Interviewer: What surface does this nanobody cover on its target, the Microcin J25-processing protein McjB C-terminal domain-containing protein from Actinomycetes?

Target: MNRPLDAARPRLSPRRRLPARTAVAAACLLARLSPRHLRAVLSLLRRGARPATHDQALAARRDVTATSTLCAGRYCLQRSLAVVLLCRLRGTWPAWCTGVRMPPFAAHAWVEVDGRPVGEPEDVATYHVLITVPPK

Starting nanobody: QVQLVESGGGLVRPGGSLRLSCAASGSILDYDSVGWYRQAPGKQRELVARIFISGIIDYADSVKGRFTISRDNAKNAVYLQMNSLKPEDTAVYYCNARGFFRPDGDYWGQGTQVTVSS

This is the structural model for those sequences.
């Protein structure tokens, strides 16, 4: 059975697609950084941004996954970074998070608004947070 | 990349103590976790203790209350204090530094032998 949702939504307009692709490219570069350097860079980039609403973060997440098969798949670090960067281009900042679950062991990266993971399975809320860069 | 060098292994009688040290050539803060694993002859390598970058500590059930992991960020070192040692603790102990989101995996030391025997 086909999933018609993606087929029913048109491709992003150039005005939405270009910023999302830019955020993904930058996210892939940032993903090479160590945890402490990534935290430092994101903390700097967060300056001047307003806290994102859940809808703003979710819209950014949908744009990122619509423009990148990498971010639609298993690359949670790159996806979460791209979402945060796209929100920043739009003047906002969600909380960026990494965390772990045990048992079984799993590591994940995501964004939150008001303590709620955005666009994630519900079990992500049970992860123990390792690193966060919240809005100011 | 980091190089890890373990020290402090040796022979000890049951009930004794040892302190393992792990010196890192690069910053241990560049990893999501640092810790200790062990491998006894004929067995798979198993987690002993690890410290996540957040400070959260994860111990194997078999060592809880007897072993204590710590790190010294200024000295770039990780320690494992092993008390009340038992013959079943006999293994090669490996220091590990792990990044969870990078495809190059994790980094291991050469190992140090711990033998608990009468």
């Amino acid at each position: 059975m086909n999933r018609p949702l993606d087929a029913a939504r048109p491709r992003l307009s150039p005005r939405r697609r270009l910023p999302a692709r830019t955020a993904v490219a930058a996210a892939c570069l940032l993903a090479r950084l160590s945890p402490r350097h990534l935290r430092a860079v994101l903390s700097l980039l967060r300056r001047g941004a307003r806290p994102a609403t859940h809808d703003q973060a979710l819209a950014a997440r949908r744009d990122v996954t619509a423009t990148s098969t990498l971010c639609a798949g298993r690359y949670c670090l790159q996806r979460s970074l791209a979402v945060v960067l796209l929100c920043r281009l739009r003047g906002t900042w969600p909380a960026w998070c990494t965390g772990v679950r045990m048992p079984p062991f799993a590591a994940h990266a995501w964004v939150e608004v008001d303590g709620r993971p955005v666009g994630e399975p519900e079990d992500v809320a049970t992860y123990h947070v390792l690193i966060t860069v919240p809005p100011k | 990349q980091v190089q890890l060098v373990e020290s402090g292994g040796g022979l000890v009688r049951p009930g004794g103590s040892l302190r393992l040290s792990c010196a890192a050539s690069g910053s241990i803060l560049d990893y999501d976790s640092v810790g200790w694993y062990r491998q006894a002859p004929g067995k798979q390598r198993e987690l002993v203790a690890r410290i996540f970058i957040s400070g959260i500590i994860d111990y194997a059930d078999s060592v809880k209350g007897r072993f204590t992991i710590s790190r010294d960020n200024a000295k770039n070192a990780v320690y494992l204090q092993m008390n009340s040692l038992k013959p079943e603790d006999t293994a090669v102990y490996y220091c590990n530094a792990r990044g969870f989101f990078r495809p190059d995996g994790d980094y291991w030391g050469q190992g140090t032998q711990v033998t608990v025997s009468s």

Designer: A largely hydrophobic stretch of strands, with neighbouring helices and loops. Structures and binding outcomes here are all computed, not measured. Numbering is sequential along each chain, and each mutant is compared with its parent, the best design so far.

Interviewer: In the binder's CDR1, D30 hydrogen-bonds to target S34 and forms a salt bridge with R36. Y31 and D32 graze target P35, and D32 also I131. What do D30E, Y31I and D32L do to complex formation?

Designer: It is predicted to be strongly disfavoured, with no reliable pose. Longer glutamate may misplace the acidic group, but any of the three could be responsible.

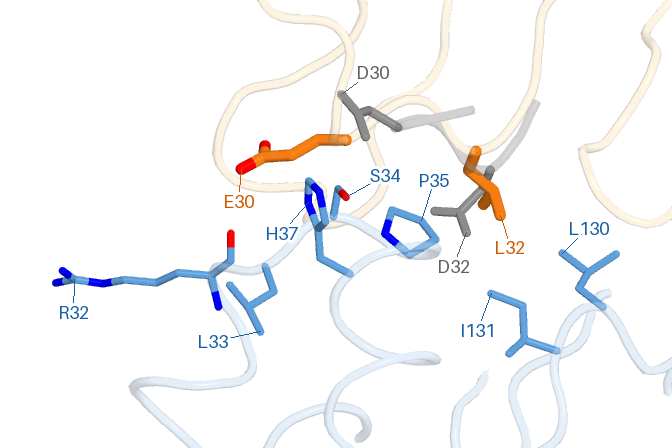
D30E and D32L overlaid on the parent's pose near target S34, P35 and I131, with old side chains gray, new ones orange and target residues blue. In every panel, a dashed line is a polar contact in that particular model; the text counts only contacts that most of the models share.

Interviewer: Binder L29 just brushes target R36. Does the L29A mutant bind more tightly?

Designer: No, far less tightly in the prediction, and its placement is uncertain. That faint contact hardly explains it; perhaps a bulky side chain supports CDR1.

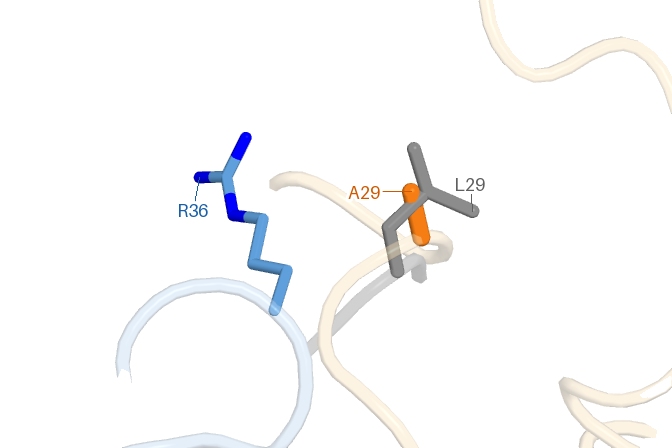
L29A overlaid on the parent's pose beside target R36.

Interviewer: F52 in CDR2 rests against target V100, M102, F105 and L130. Weaker or stronger with F52S?

Designer: Much weaker, as modelled, with no dependable pose. Small, polar serine probably cannot cover that hydrophobic patch.

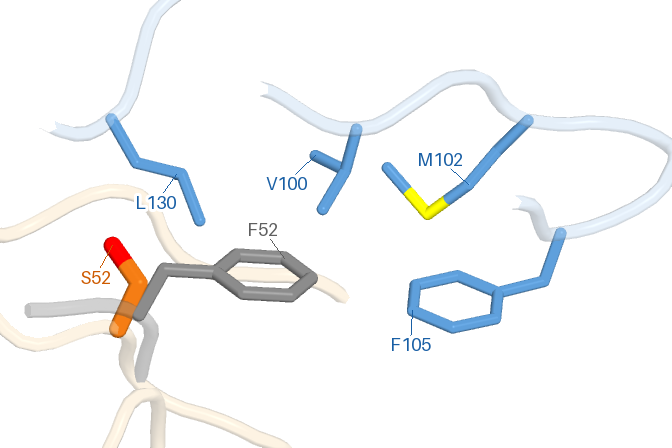
F52S overlaid on the parent's pose near target V100, M102, F105 and L130.

Interviewer: Binder Y31 skims target P35. Does Y31F improve binding?

Designer: No, predicted binding is far worse, with no settled pose. Only a hydroxyl is removed, and the contacts don't explain its importance.

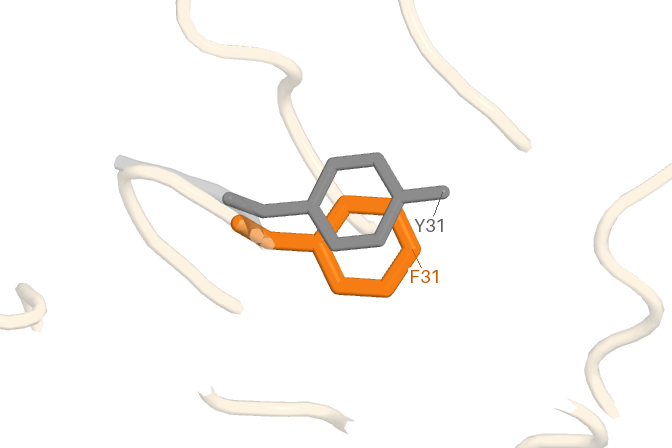
Y31F overlaid on the parent's pose, with no target residue close enough to draw.

Interviewer: Binder S33 has no steady target contact. How would binding shift with S33V?

Designer: It is predicted to strengthen, so this becomes the parent. Valine makes no steady contact either, but binder L29 gains a backbone-to-backbone hydrogen bond with target R36, and binder R102 meets target S34. Valine may brace the loops from within.

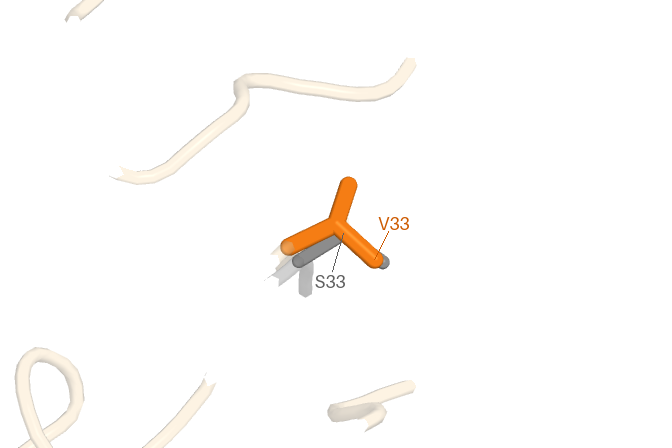
S33V, with no target residue close enough to draw.

Interviewer: Binder S27 touches target R36, I53 touches target L130 and I131, and F101 sits among target C76, L77, T98, A107 and H108. Are S27D, I53R and F101W together favourable or unfavourable?

Designer: Highly unfavourable in the prediction, with no trustworthy pose. Arginine may bring charge onto a nonpolar surface, or tryptophan may crowd its site; their effects can't be separated.

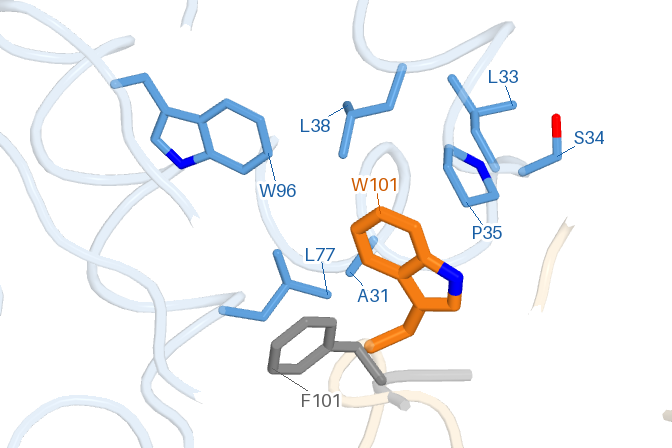
F101W with target A31, L33, P35, L77 and W96.

Interviewer: Binder L29 now bonds to target R36, Y31 grazes target P35, and F101 occupies that same site. What is predicted for L29F, Y31F and F101I?

Designer: Complex formation is predicted to be strongly disfavoured, and the contacts are uncertain. Y31F was damaging alone and may suffice here, so this says little about the others.

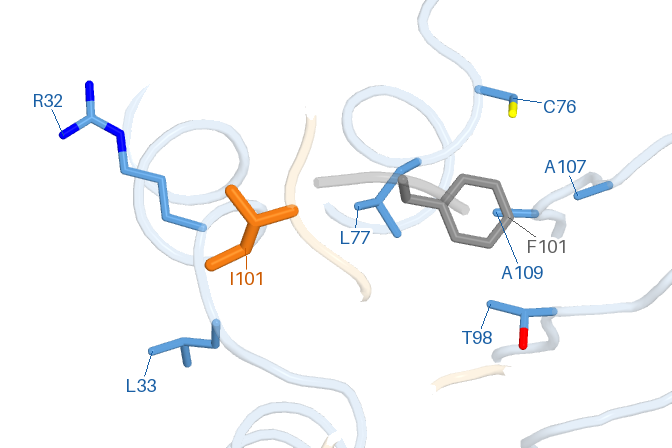
F101I overlaid on the parent's pose near target C76, L77, T98 and A107.

Interviewer: G99 in CDR3 lacks a steady target contact. Does G99R bind more tightly?

Designer: Yes, more tightly as computed, and it is carried forward. Arginine lies against target S34 and P35, while binder R102 leaves S34 and hydrogen-bonds to the backbone of target R32. The new side chain probably fills unused space.

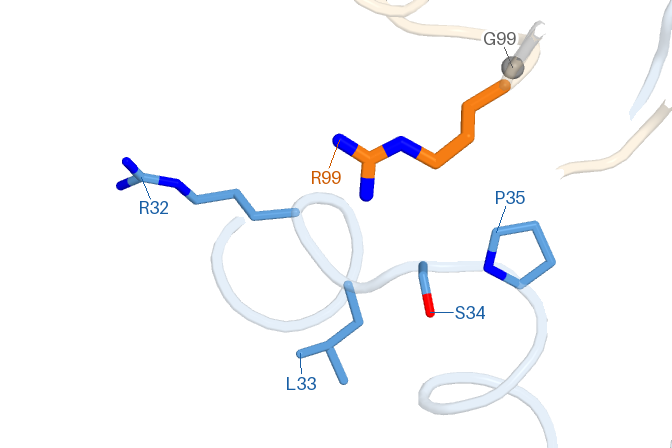
G99R beside target R32, L33, S34 and P35.

Interviewer: With binder R99 against target S34 and P35, is R99M weaker or stronger?

Designer: Neither; predicted binding is similar, so arginine stays. Methionine touches the same residues, suggesting that a long side chain matters more than charge.

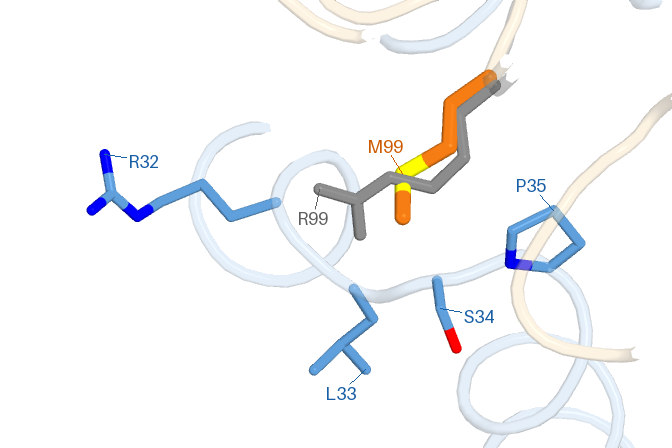
R99M beside target R32, L33, S34 and P35.

Interviewer: Binder S54 touches target L130, F100 covers target V100, F105, A107 and L130, and R102 bonds to target R32. Do S54N, F100L and R102Q improve binding?

Designer: Yes, predicted binding goes up, and all three are kept. N54 adds a hydrogen bond to the backbone of target V129, Q102 bonds to that of A31, R32 and L33, and L100 retains only target F105 and A107. Binder F101 reaches target A109, while target R36 loses its S27 contact and L29 hydrogen bond. The amides plausibly suit exposed backbone, but no substitution earns individual credit.

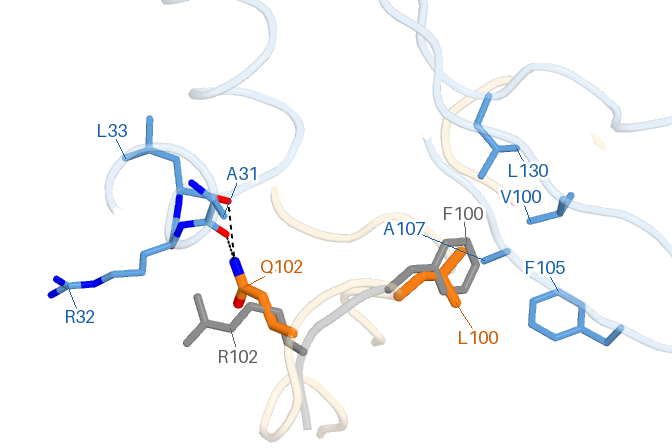
F100L and R102Q near target A31, R32, L33, F105 and A107.

Interviewer: Binder N54 bonds to target V129 and leans on L130. How would N54V shift binding?

Designer: It is expected to weaken. Valine still touches L130, but its side chain cannot hydrogen-bond, and binder I53 loses target I131. The V129 bond therefore seems useful.

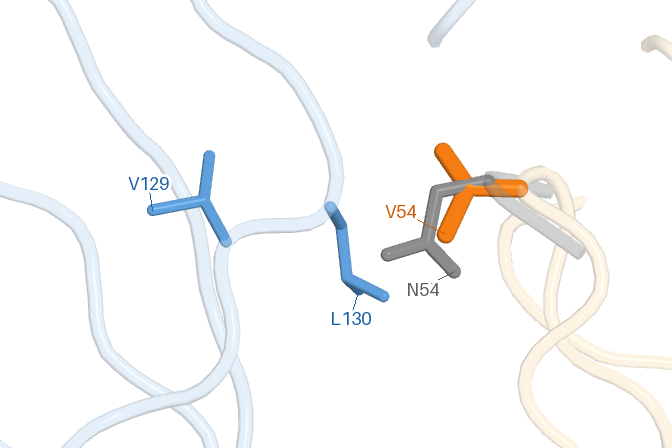
N54V beside target V129 and L130.

Interviewer: Binder F52 still covers target V100, M102, F105 and L130. Is F52D favourable or unfavourable?

Designer: Very unfavourable, as modelled. Aspartate keeps only L130, and binder N54 trades packing against that residue for a bond to its backbone. As with serine, losing the ring probably uncovers the patch, and burying charge may cost more.

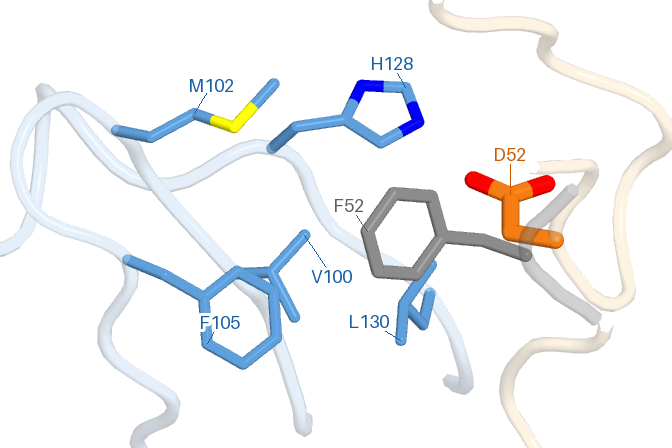
F52D near target V100, M102, F105 and L130.

Interviewer: Binder I57 makes no lasting target contact. What does I57L do to complex formation?

Designer: It is predicted to leave it essentially unaffected, so the parent stays. Leucine makes no steady contact either, which probably explains the indifference.

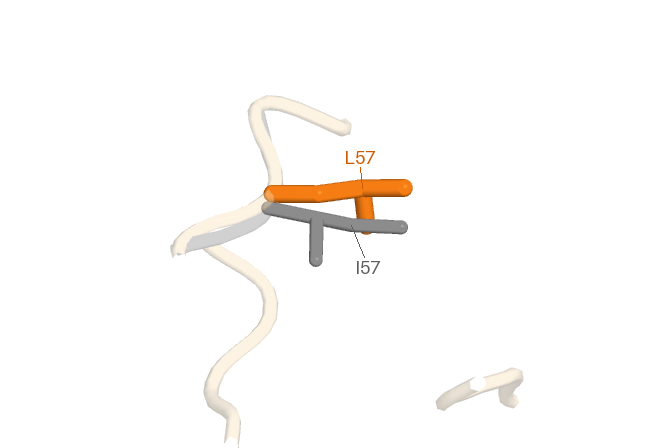
I57L, with no target residue close enough to draw.

Interviewer: Binder L29 now grazes target P35 and R36, R50 touches target F105, and F52 covers its patch. Does a mutant with L29Y, R50E and F52Y bind more tightly?

Designer: No, about as tightly in the prediction, and it isn't kept. Y52 preserves the ring's contacts, and Y29 packs against target R36 with a backbone hydrogen bond. Binder S27 and I53 regain target R36 and L130 respectively, but E50 loses target F105 and D58 loses target M102. Gains and losses may cancel.

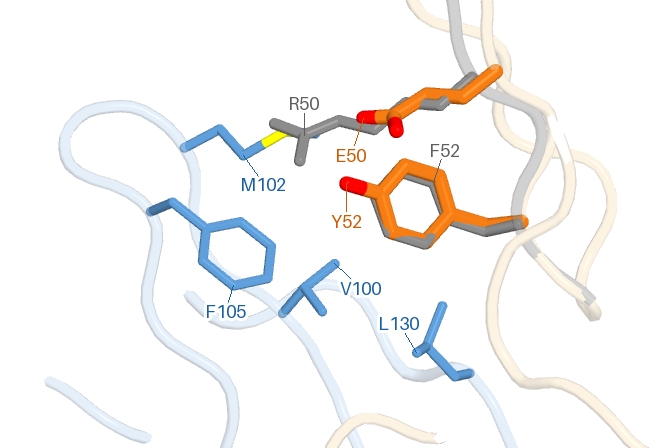
F52Y and R50E near target V100, M102, F105 and L130.

Interviewer: Binder F101 nestles among target C76, L77, T98, A107, H108 and A109. Weaker or stronger with F101A?

Designer: Far weaker, by prediction. Alanine scarcely reaches C76, L77 and A107, and binder Q102 loses its bond to target R32. A methyl group probably leaves the site mostly empty.

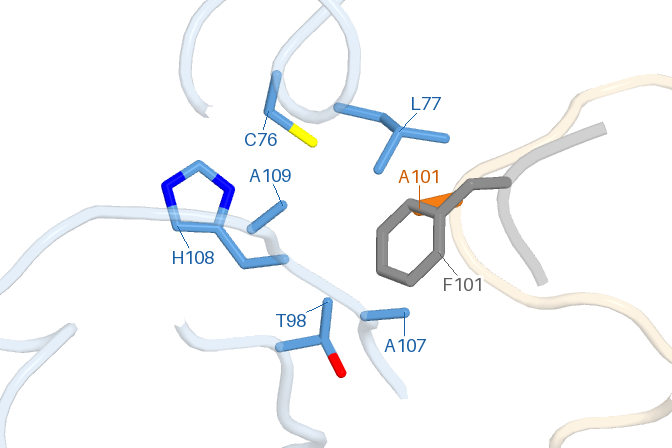
F101A among target C76, L77, T98, A107, H108 and A109.

Interviewer: Which design comes out best?

Designer: The one carrying S33V, S54N, G99R, F100L and R102Q. It has a confidently modelled interface and is predicted to bind far better than the start.

Its sequence: QVQLVESGGGLVRPGGSLRLSCAASGSILDYDVVGWYRQAPGKQRELVARIFINGIIDYADSVKGRFTISRDNAKNAVYLQMNSLKPEDTAVYYCNARRLFQPDGDYWGQGTQVTVSS

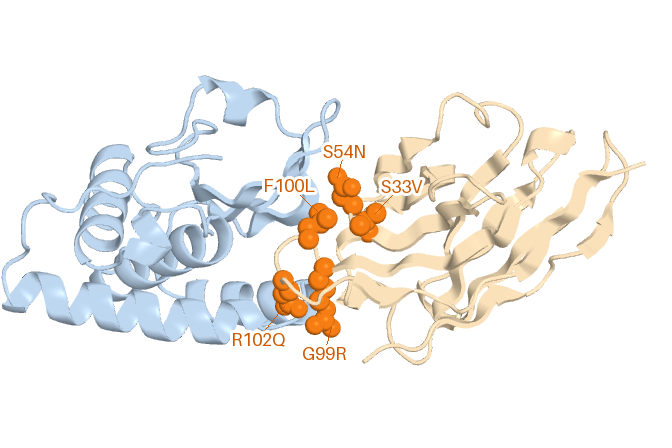
The final complex, target pale blue and binder pale orange, with side chains that differ from the start as orange spheres.

Interviewer: What does this target want from a binder?

Designer: The predictions favour two aromatic anchors: binder F52 over target V100, M102, F105 and L130, and F101 in the site around target L77 and A107. Tyrosine at 52 appears tolerable, at least in combination.

Around them, they favour a long side chain at binder 99 against target S34 and P35, valine at binder 33, and amides that reach target backbone at binder 54 and, less certainly, 102.

They argue against shrinking either anchor, putting serine or aspartate at 52, or removing the hydrogen bond at 54. They also favour keeping bulk at binder 29 and tyrosine at 31, however lightly those residues touch the target.